# Designing a minibinder against quinol monooxygenase YgiN

Our target was quinol monooxygenase YgiN from Acidobacteriaceae.

Target sequence: MAEVRVIARAVAREDKADELKALLSGLVVPTRAEAGCVYDDLFESNLPGIFVFNELWQSQAHLDAHAASSHFKQIFGKADQILAEPLEVNLLTAVG

Starting minibinder: SAAEERLERIVRARGSEDYLRLFRLYRENRERMSEEELERIVRKLEDASNATAVLLYFFFRRELRRKRRRRQQ

The two are predicted to dock like this:
Amino acid sequence: MAEVRVIARAVAREDKADELKALLSGLVVPTRAEAGCVYDDLFESNLPGIFVFNELWQSQAHLDAHAASSHFKQIFGKADQILAEPLEVNLLTAVG
Amino acid sequence: SAAEERLERIVRARGSEDYLRLFRLYRENRERMSEEELERIVRKLEDASNATAVLLYFFFRRELRRKRRRRQQ
Repeated sequence: MAEVRVIARAVAREDKADELKALLSGLVVPTRAEAGCVYDDLFESNLPGIFVFNELWQSQAHLDAHAASSHFKQIFGKADQILAEPLEVNLLTAVG
Repeated sequence: SAAEERLERIVRARGSEDYLRLFRLYRENRERMSEEELERIVRKLEDASNATAVLLYFFFRRELRRKRRRRQQ
């Protein structure tokens, strides 16, 4: 089974950067505790209101379980309402 | 839109043929899509058990919110 690499970019609506940061920060520790999470790191961009998750999962099945989990759906369900645009998800394959 | 194109590529690569058909059908027919039809799609995806279906769930949830907002204007 192949590892799955994810970069996700979240852009807050105007004046919602602090709220989005708090919501997304609430995902980090629970996500790292999930089966198959190799790493899940949250970064704040130098551009205001932009946040990036850098994740590695042991398999697609582990990523699926994460996305379907109640804690992810509940927290991201709130975060999604304050995004300026839909979450940008990039699935990555290493080239170097 | 660029966001929709990226999501379609994910659905094609990692989703099912049924999800791809649903997404493309919506994109082709969104102006005719009723609020009730969107509600049914959101309910169908609410219990999604894979990452691609969850992404589609949130996409359609946003579309439903936008359609409801337009009705109230």

Every structure and binding outcome here was computed from modelled interfaces, and none was measured.

## 1. A2R

We began with the starting design as our reference, the best design so far. A2, in the binder's first helix, had no steady target contact. By the model's reckoning, A2R bound about as well as the reference. The arginine found no lasting partner either, and was not kept.

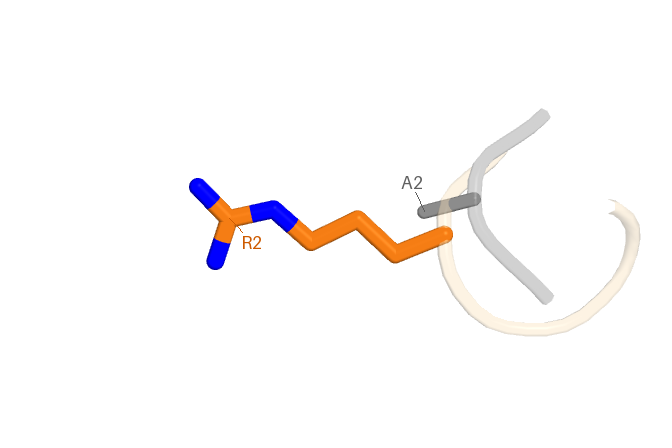
A2R, with no target residue near enough to draw; close-ups show old side chains in gray, new ones in orange and target residues in blue. These views use one predicted model apiece and draw its polar contacts as dashes; some don't hold up in repeat predictions, and the text doesn't count them.

## 2. E46D + R62K

E46, in binder helix 3, made a backbone hydrogen bond with target K73. R62, in helix 4, bonded to the backbone of target D80 and lay against D80, E85 and P86.

The pair was expected to weaken binding greatly. Both hydrogen bonds survived, but K62 lost the packing and sat near the target's like-charged R13, while binder A48 lost its bond to K73. Lysine may be a poor replacement for arginine's broad, flat tip, though E46D could share the blame.

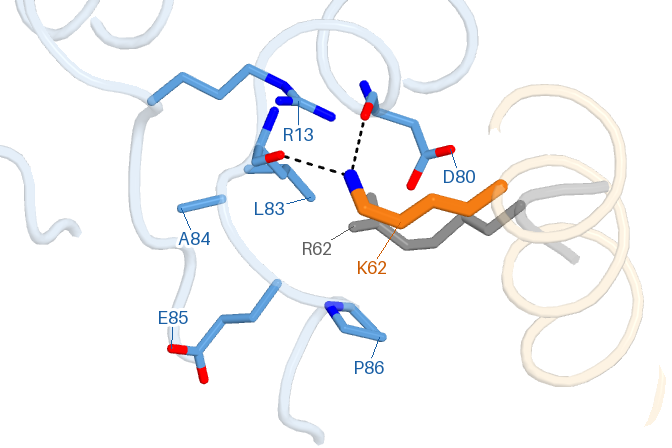
R62K, with target R13, D80 and L83 through P86.

## 3. F58L

In helix 4, the binder's F58 rested on target F76, G77 and D80. With leucine there, predicted binding went down. L58 reached only F76, and although binder V54 picked up target F72, I10 lost target V89. The aromatic ring probably covered a stretch of target helix that leucine could not span.

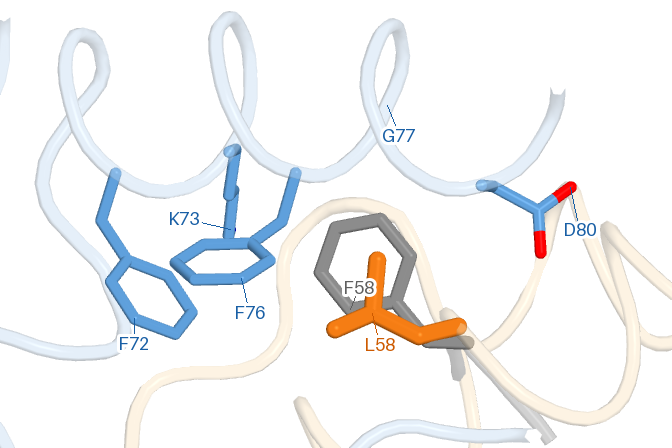
F58L, with target F72, K73, F76, G77 and D80.

## 4. A51S + F58M

This variant replaced the same ring along with binder A51, which touched target L63 and made a backbone hydrogen bond with D64. Relative to the reference, it was predicted to bind far worse. The model could not place it reliably, so we had no contacts to interpret. A polar hydroxyl beside L63 and the loss of the ring were both plausible costs.

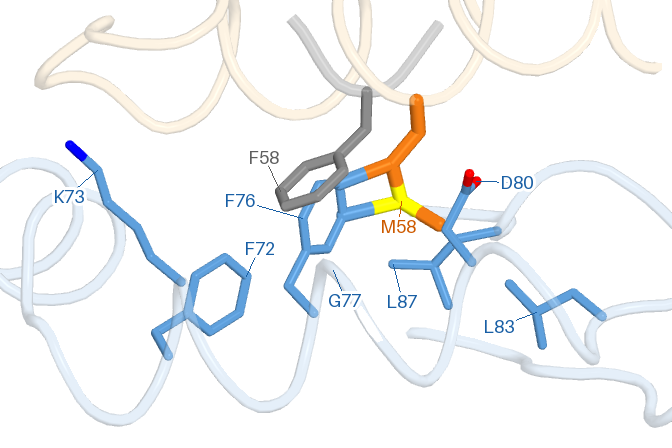
F58M, with target F72, K73, F76, G77, D80, L83 and L87.

## 5. F58M + R65Y

Here F58M came with a substitution at binder R65, which formed a salt bridge with target D80 and leaned on Q81. Taking on both, the binder suffered a large predicted loss of binding. Again no trustworthy pose emerged. F58M was common to both unplaced variants, but was never tested alone.

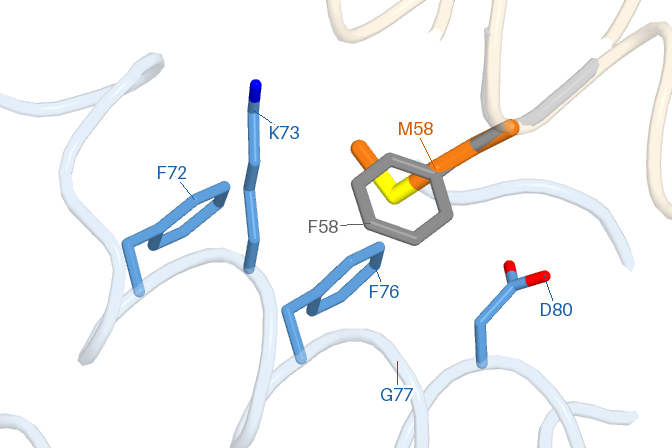
F58M laid onto the earlier design's pose, with target F72, K73, F76, G77 and D80.

## 6. A51L

What about position 51 alone, where the binder's alanine met target L63 and D64? The model rated A51L a stronger binder than the reference. Leucine kept the backbone bond to D64 and the contact with L63, and extended to A67 and L91. It apparently filled hydrophobic space that a methyl group had left open. This variant became the reference.

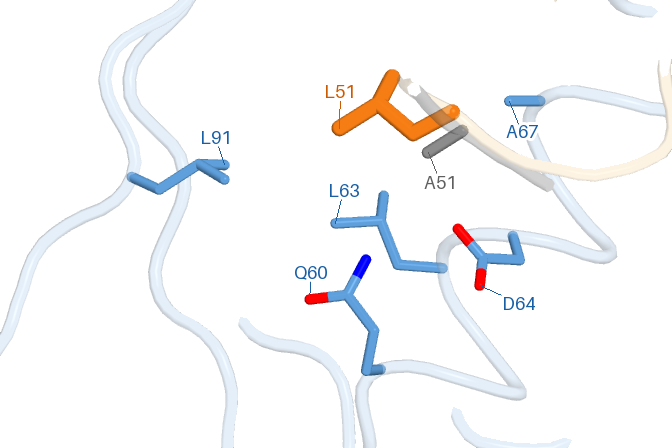
A51L, with target Q60, L63, D64, A67 and L91.

## 7. V54Y + R62N

In helix 4, V54 sat against target A67. Binder R62 bonded to the backbone of target D80 and L83 and lay along E85 and P86.

These substitutions were expected to weaken binding sharply, and gave no dependable pose. Tyrosine may have been too bulky, or asparagine too short to reach the target's loop; we could not tell which.

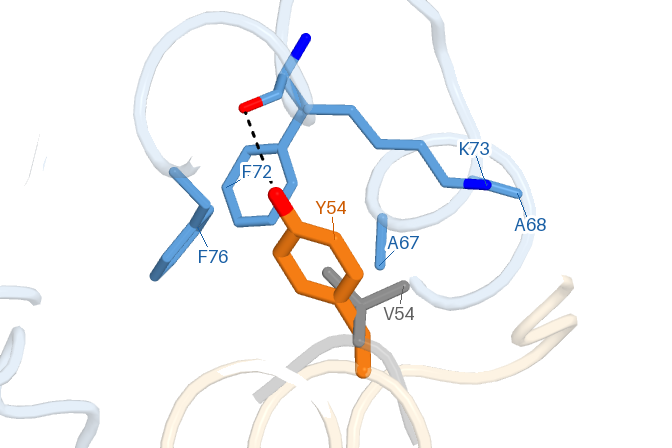
V54Y, with target A67, A68, F72, K73 and F76.

## 8. R61W

The binder's R61, also in helix 4, only grazed target G77 and Q81. With tryptophan, the predicted direction for binding was downward.

W61 itself touched target A79, D80, L83, E85 and P86, and hydrogen-bonded to D80. But the whole binder shifted. Helix 1 made new contacts while R6 lost its salt bridge with target E88, and both L51 and V54 left target A67. The ring's local gains seemed to cost the fit elsewhere.

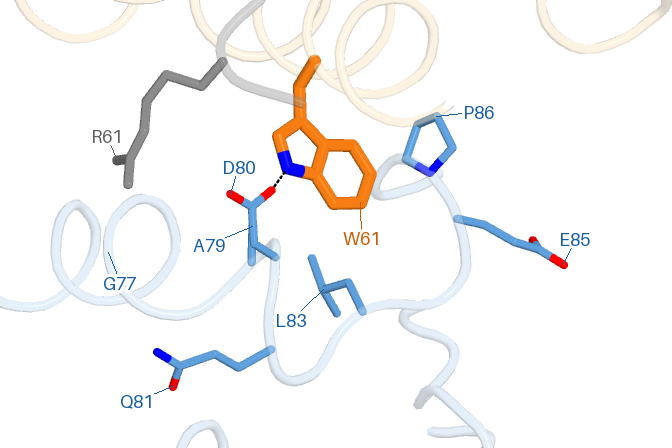
R61W, with target G77, A79, D80, Q81, L83, E85 and P86.

## 9. A3M + F58W

Binder A3, in helix 1, touched target P86, while F58 covered F76, G77 and D80. Compared with the reference, this variant was computed to bind much worse.

W58 kept the old contacts and added target K73, but M3 had no steady partner. Binder R6 also lost target E88, and R14 its hydrogen bond to Q60. Either larger side chain might have unsettled helix 1.

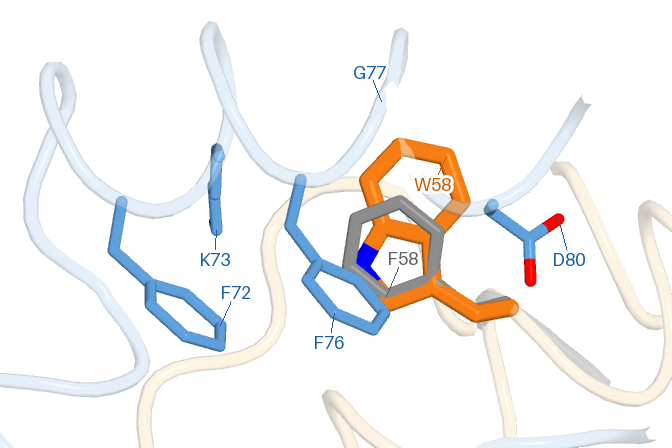
F58W, with target F72, K73, F76, G77 and D80.

## 10. A2R + R6Q

In helix 1, A2 still had no steady contact, and R6 lay against target E88 in a salt bridge. Making both substitutions brought a predicted improvement in binding.

R2 now rested on E88, and Q6 hydrogen-bonded to target N90. Binder A3 gained E88, I10 gained L91, and R62 bonded to the backbone of A84. Helix 1 seemed better seated on the target's strand. A2R alone had made no clear difference earlier, so R6Q or the combination probably mattered. Both went into the new reference.

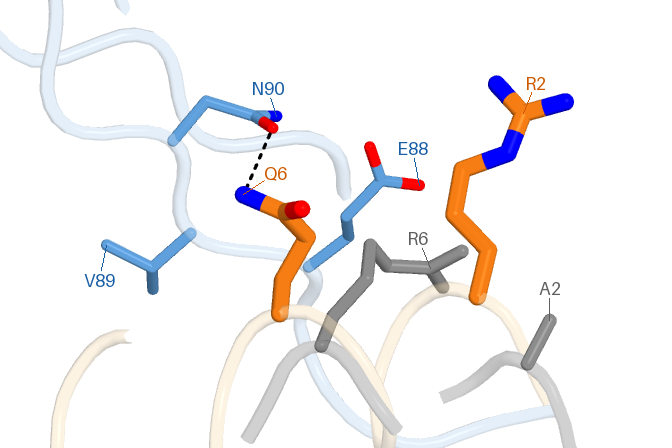
R6Q and A2R, with target E88, V89 and N90.

## 11. A3R

The binder's A3 now nestled against target P86 and E88. By the model's estimate, A3R was a weaker binder than the reference. The arginine merely brushed E85 and P86. Binder R62 gained a salt bridge with target D80, but R2 lost E88 and I10 lost L91. Despite the nearby acids, this close approach seemed to suit a methyl group better.

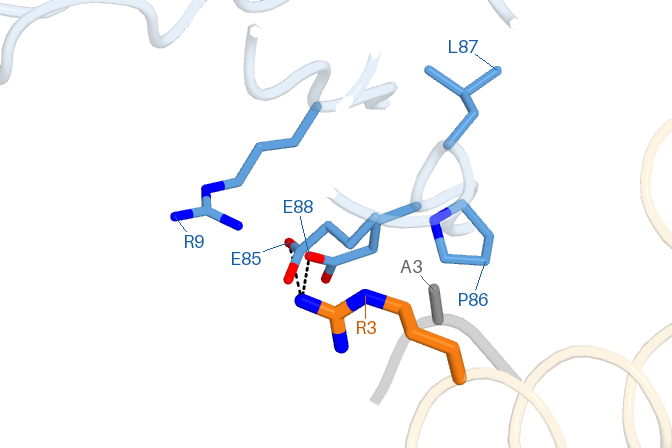
A3R, with target R9 and E85 through E88.

## 12. Y19L + I41V + S49D

Binder Y19 in helix 2 and I41 in helix 3 had no steady target contact, and S49, in the loop before helix 4, only skimmed target D64 and A68.

Together, the substitutions were expected to improve binding. Yet L19 and V41 stayed off the target and D49 remained marginal, so the contacts did not explain the gain. All three were carried into the reference, with none singled out.

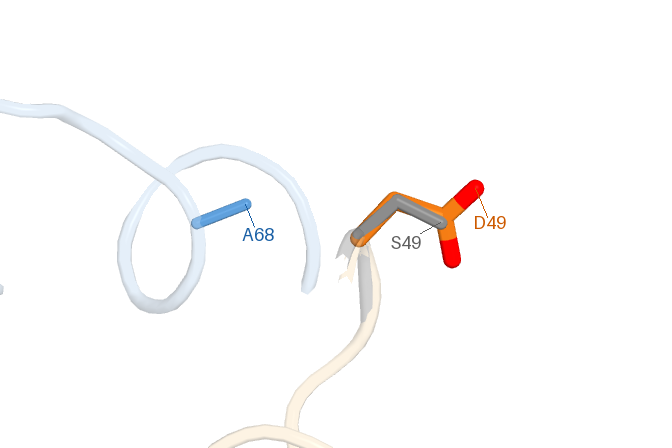
S49D, with target A68.

## 13. R14G + L19D + D49T

R14, in binder helix 1, hydrogen-bonded to target Q60 and lay on L91. Binder L19 had no steady partner, and D49 hardly reached the target.

Predicted binding moved in neither direction to any clear degree. G14 gave up the arginine's contacts, while D19 and T49 added nothing. Binder F59 gained target P86, and R62 exchanged its bond to A84 for a salt bridge with D80. R14's contacts were perhaps dispensable, or compensated. The reference stood.

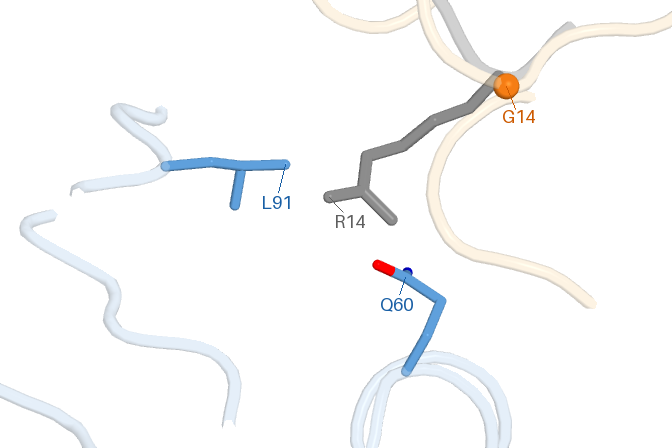
R14G, with target Q60 and L91.

## 14. A3G + L51I + V54F

Binder A3 touched target P86 and E88, L51 met L63, D64 and A67, and V54 sat on A67. Against the reference, this variant was predicted to bind far worse.

G3 lost its contacts, I51 kept leucine's, and F54 reached target F72 and F76 instead of A67. Next door, binder F58 lost K73 and G77 and gained L87, and binder R69 approached the target's like-charged R13. The new ring may have crowded F58, though no substitution was isolated.

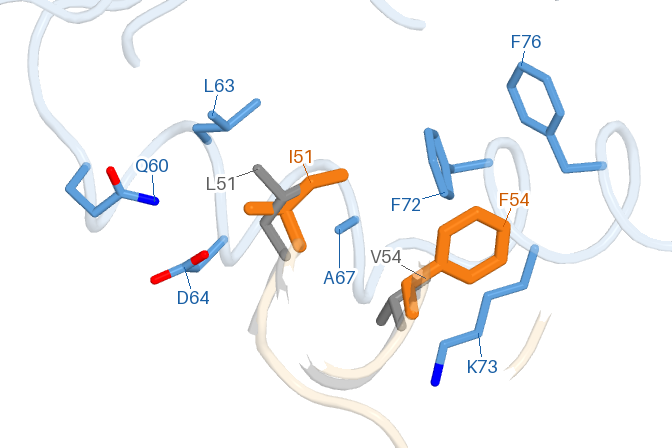
L51I and V54F, with target Q60, L63, D64, A67, F72, K73 and F76.

## 15. R65M

Binder R65 still paired with target D80 and touched Q81. Putting methionine there produced essentially no change in predicted binding. M65 made no steady contact, but binder R62 took up a salt bridge with D80, and F59 reached target P86. That handover may have covered the loss. We kept the reference.

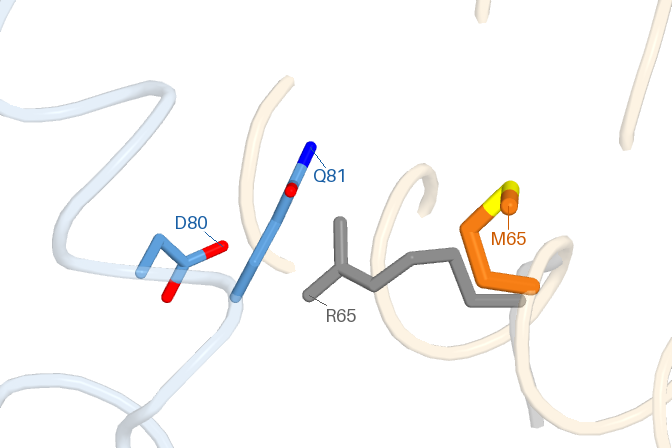
R65M, with target D80 and Q81.

## 16. L55F

L55, in binder helix 4, rested on target V89. The model judged L55F a much weaker binder than the reference. The ring retained V89 and added F76 and L87, but binder A3 lost target E88 and R61 lost a hydrogen bond to the backbone of G77. Even on a hydrophobic surface, the extra bulk may have wedged the partners out of alignment.

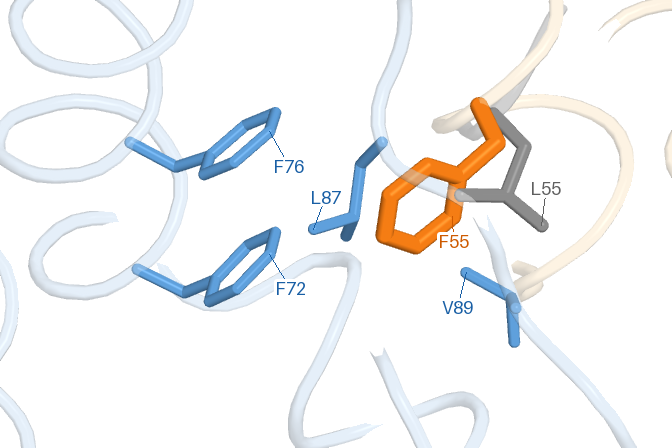
L55F, with target F72, F76, L87 and V89.

## 17. R65Y

This time tyrosine alone replaced binder R65, the partner of target D80 and Q81. It was expected to weaken binding severely. Y65 lay on target E85 and P86 instead, while binder Q6 lost its packing against N90 and E46 its bond to K73. Since methionine had been tolerated, the lost charge was an unlikely explanation by itself; the rigid ring more probably disturbed the fit.

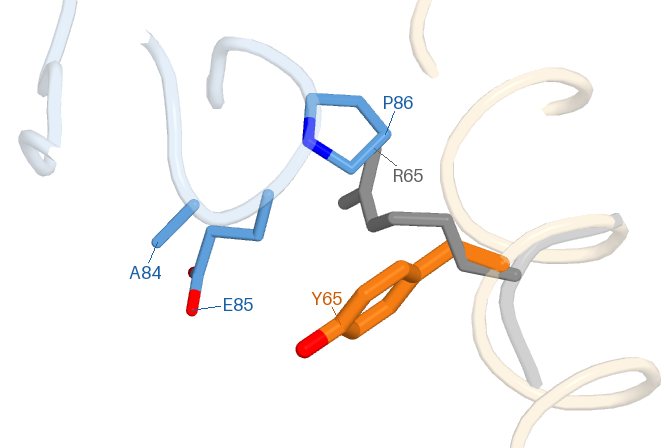
R65Y, with the old binder laid onto the new pose, beside target A84, E85 and P86.

## What the target wanted

The best design came from variant 12 and carried A2R + R6Q + Y19L + I41V + S49D + A51L. It had a confidently modelled interface and was predicted to bind far better than the start.

Final sequence: SRAEEQLERIVRARGSEDLLRLFRLYRENRERMSEEELERVVRKLEDADNLTAVLLYFFFRRELRRKRRRRQQ

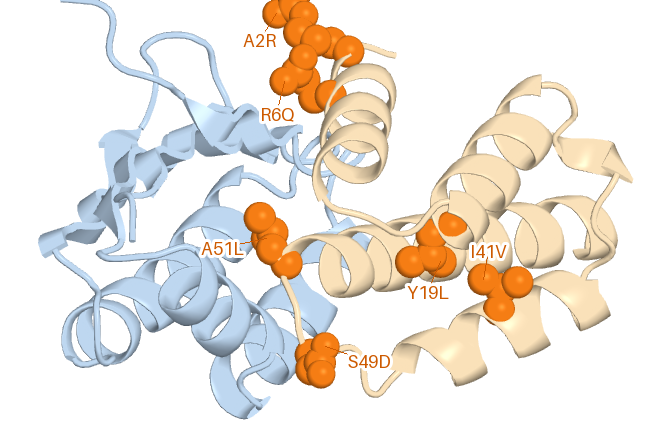
The final complex, with the target pale blue, the binder pale orange and side chains that differ from the start as orange spheres.

The predictions favored a closely fitted helix 4: leucine at binder position 51 against target L63 and A67, a compact valine at 54, leucine at 55 on target V89, and phenylalanine at 58 across F76, G77 and D80. They also favored arginine at 62 along the backbone of target D80, L83 and A84, although it was never replaced alone.

In helix 1, they favored a small alanine at 3, with arginine at 2 and glutamine at 6 together facing target E88 and N90. Binder I10 on target V89 and L91, and the backbone bonds from E46 and A48 to target K73, rounded out the interface. The arginines at binder positions 14 and 65 appeared replaceable.

Above all, the predictions argued against added aromatic bulk. Every variant with a new ring at binder position 55, 61 or 65 lost predicted binding, as did those combining a larger ring at 54 or 58 with other substitutions. A side chain that touched more of the target helped only when the rest of the binder stayed in place.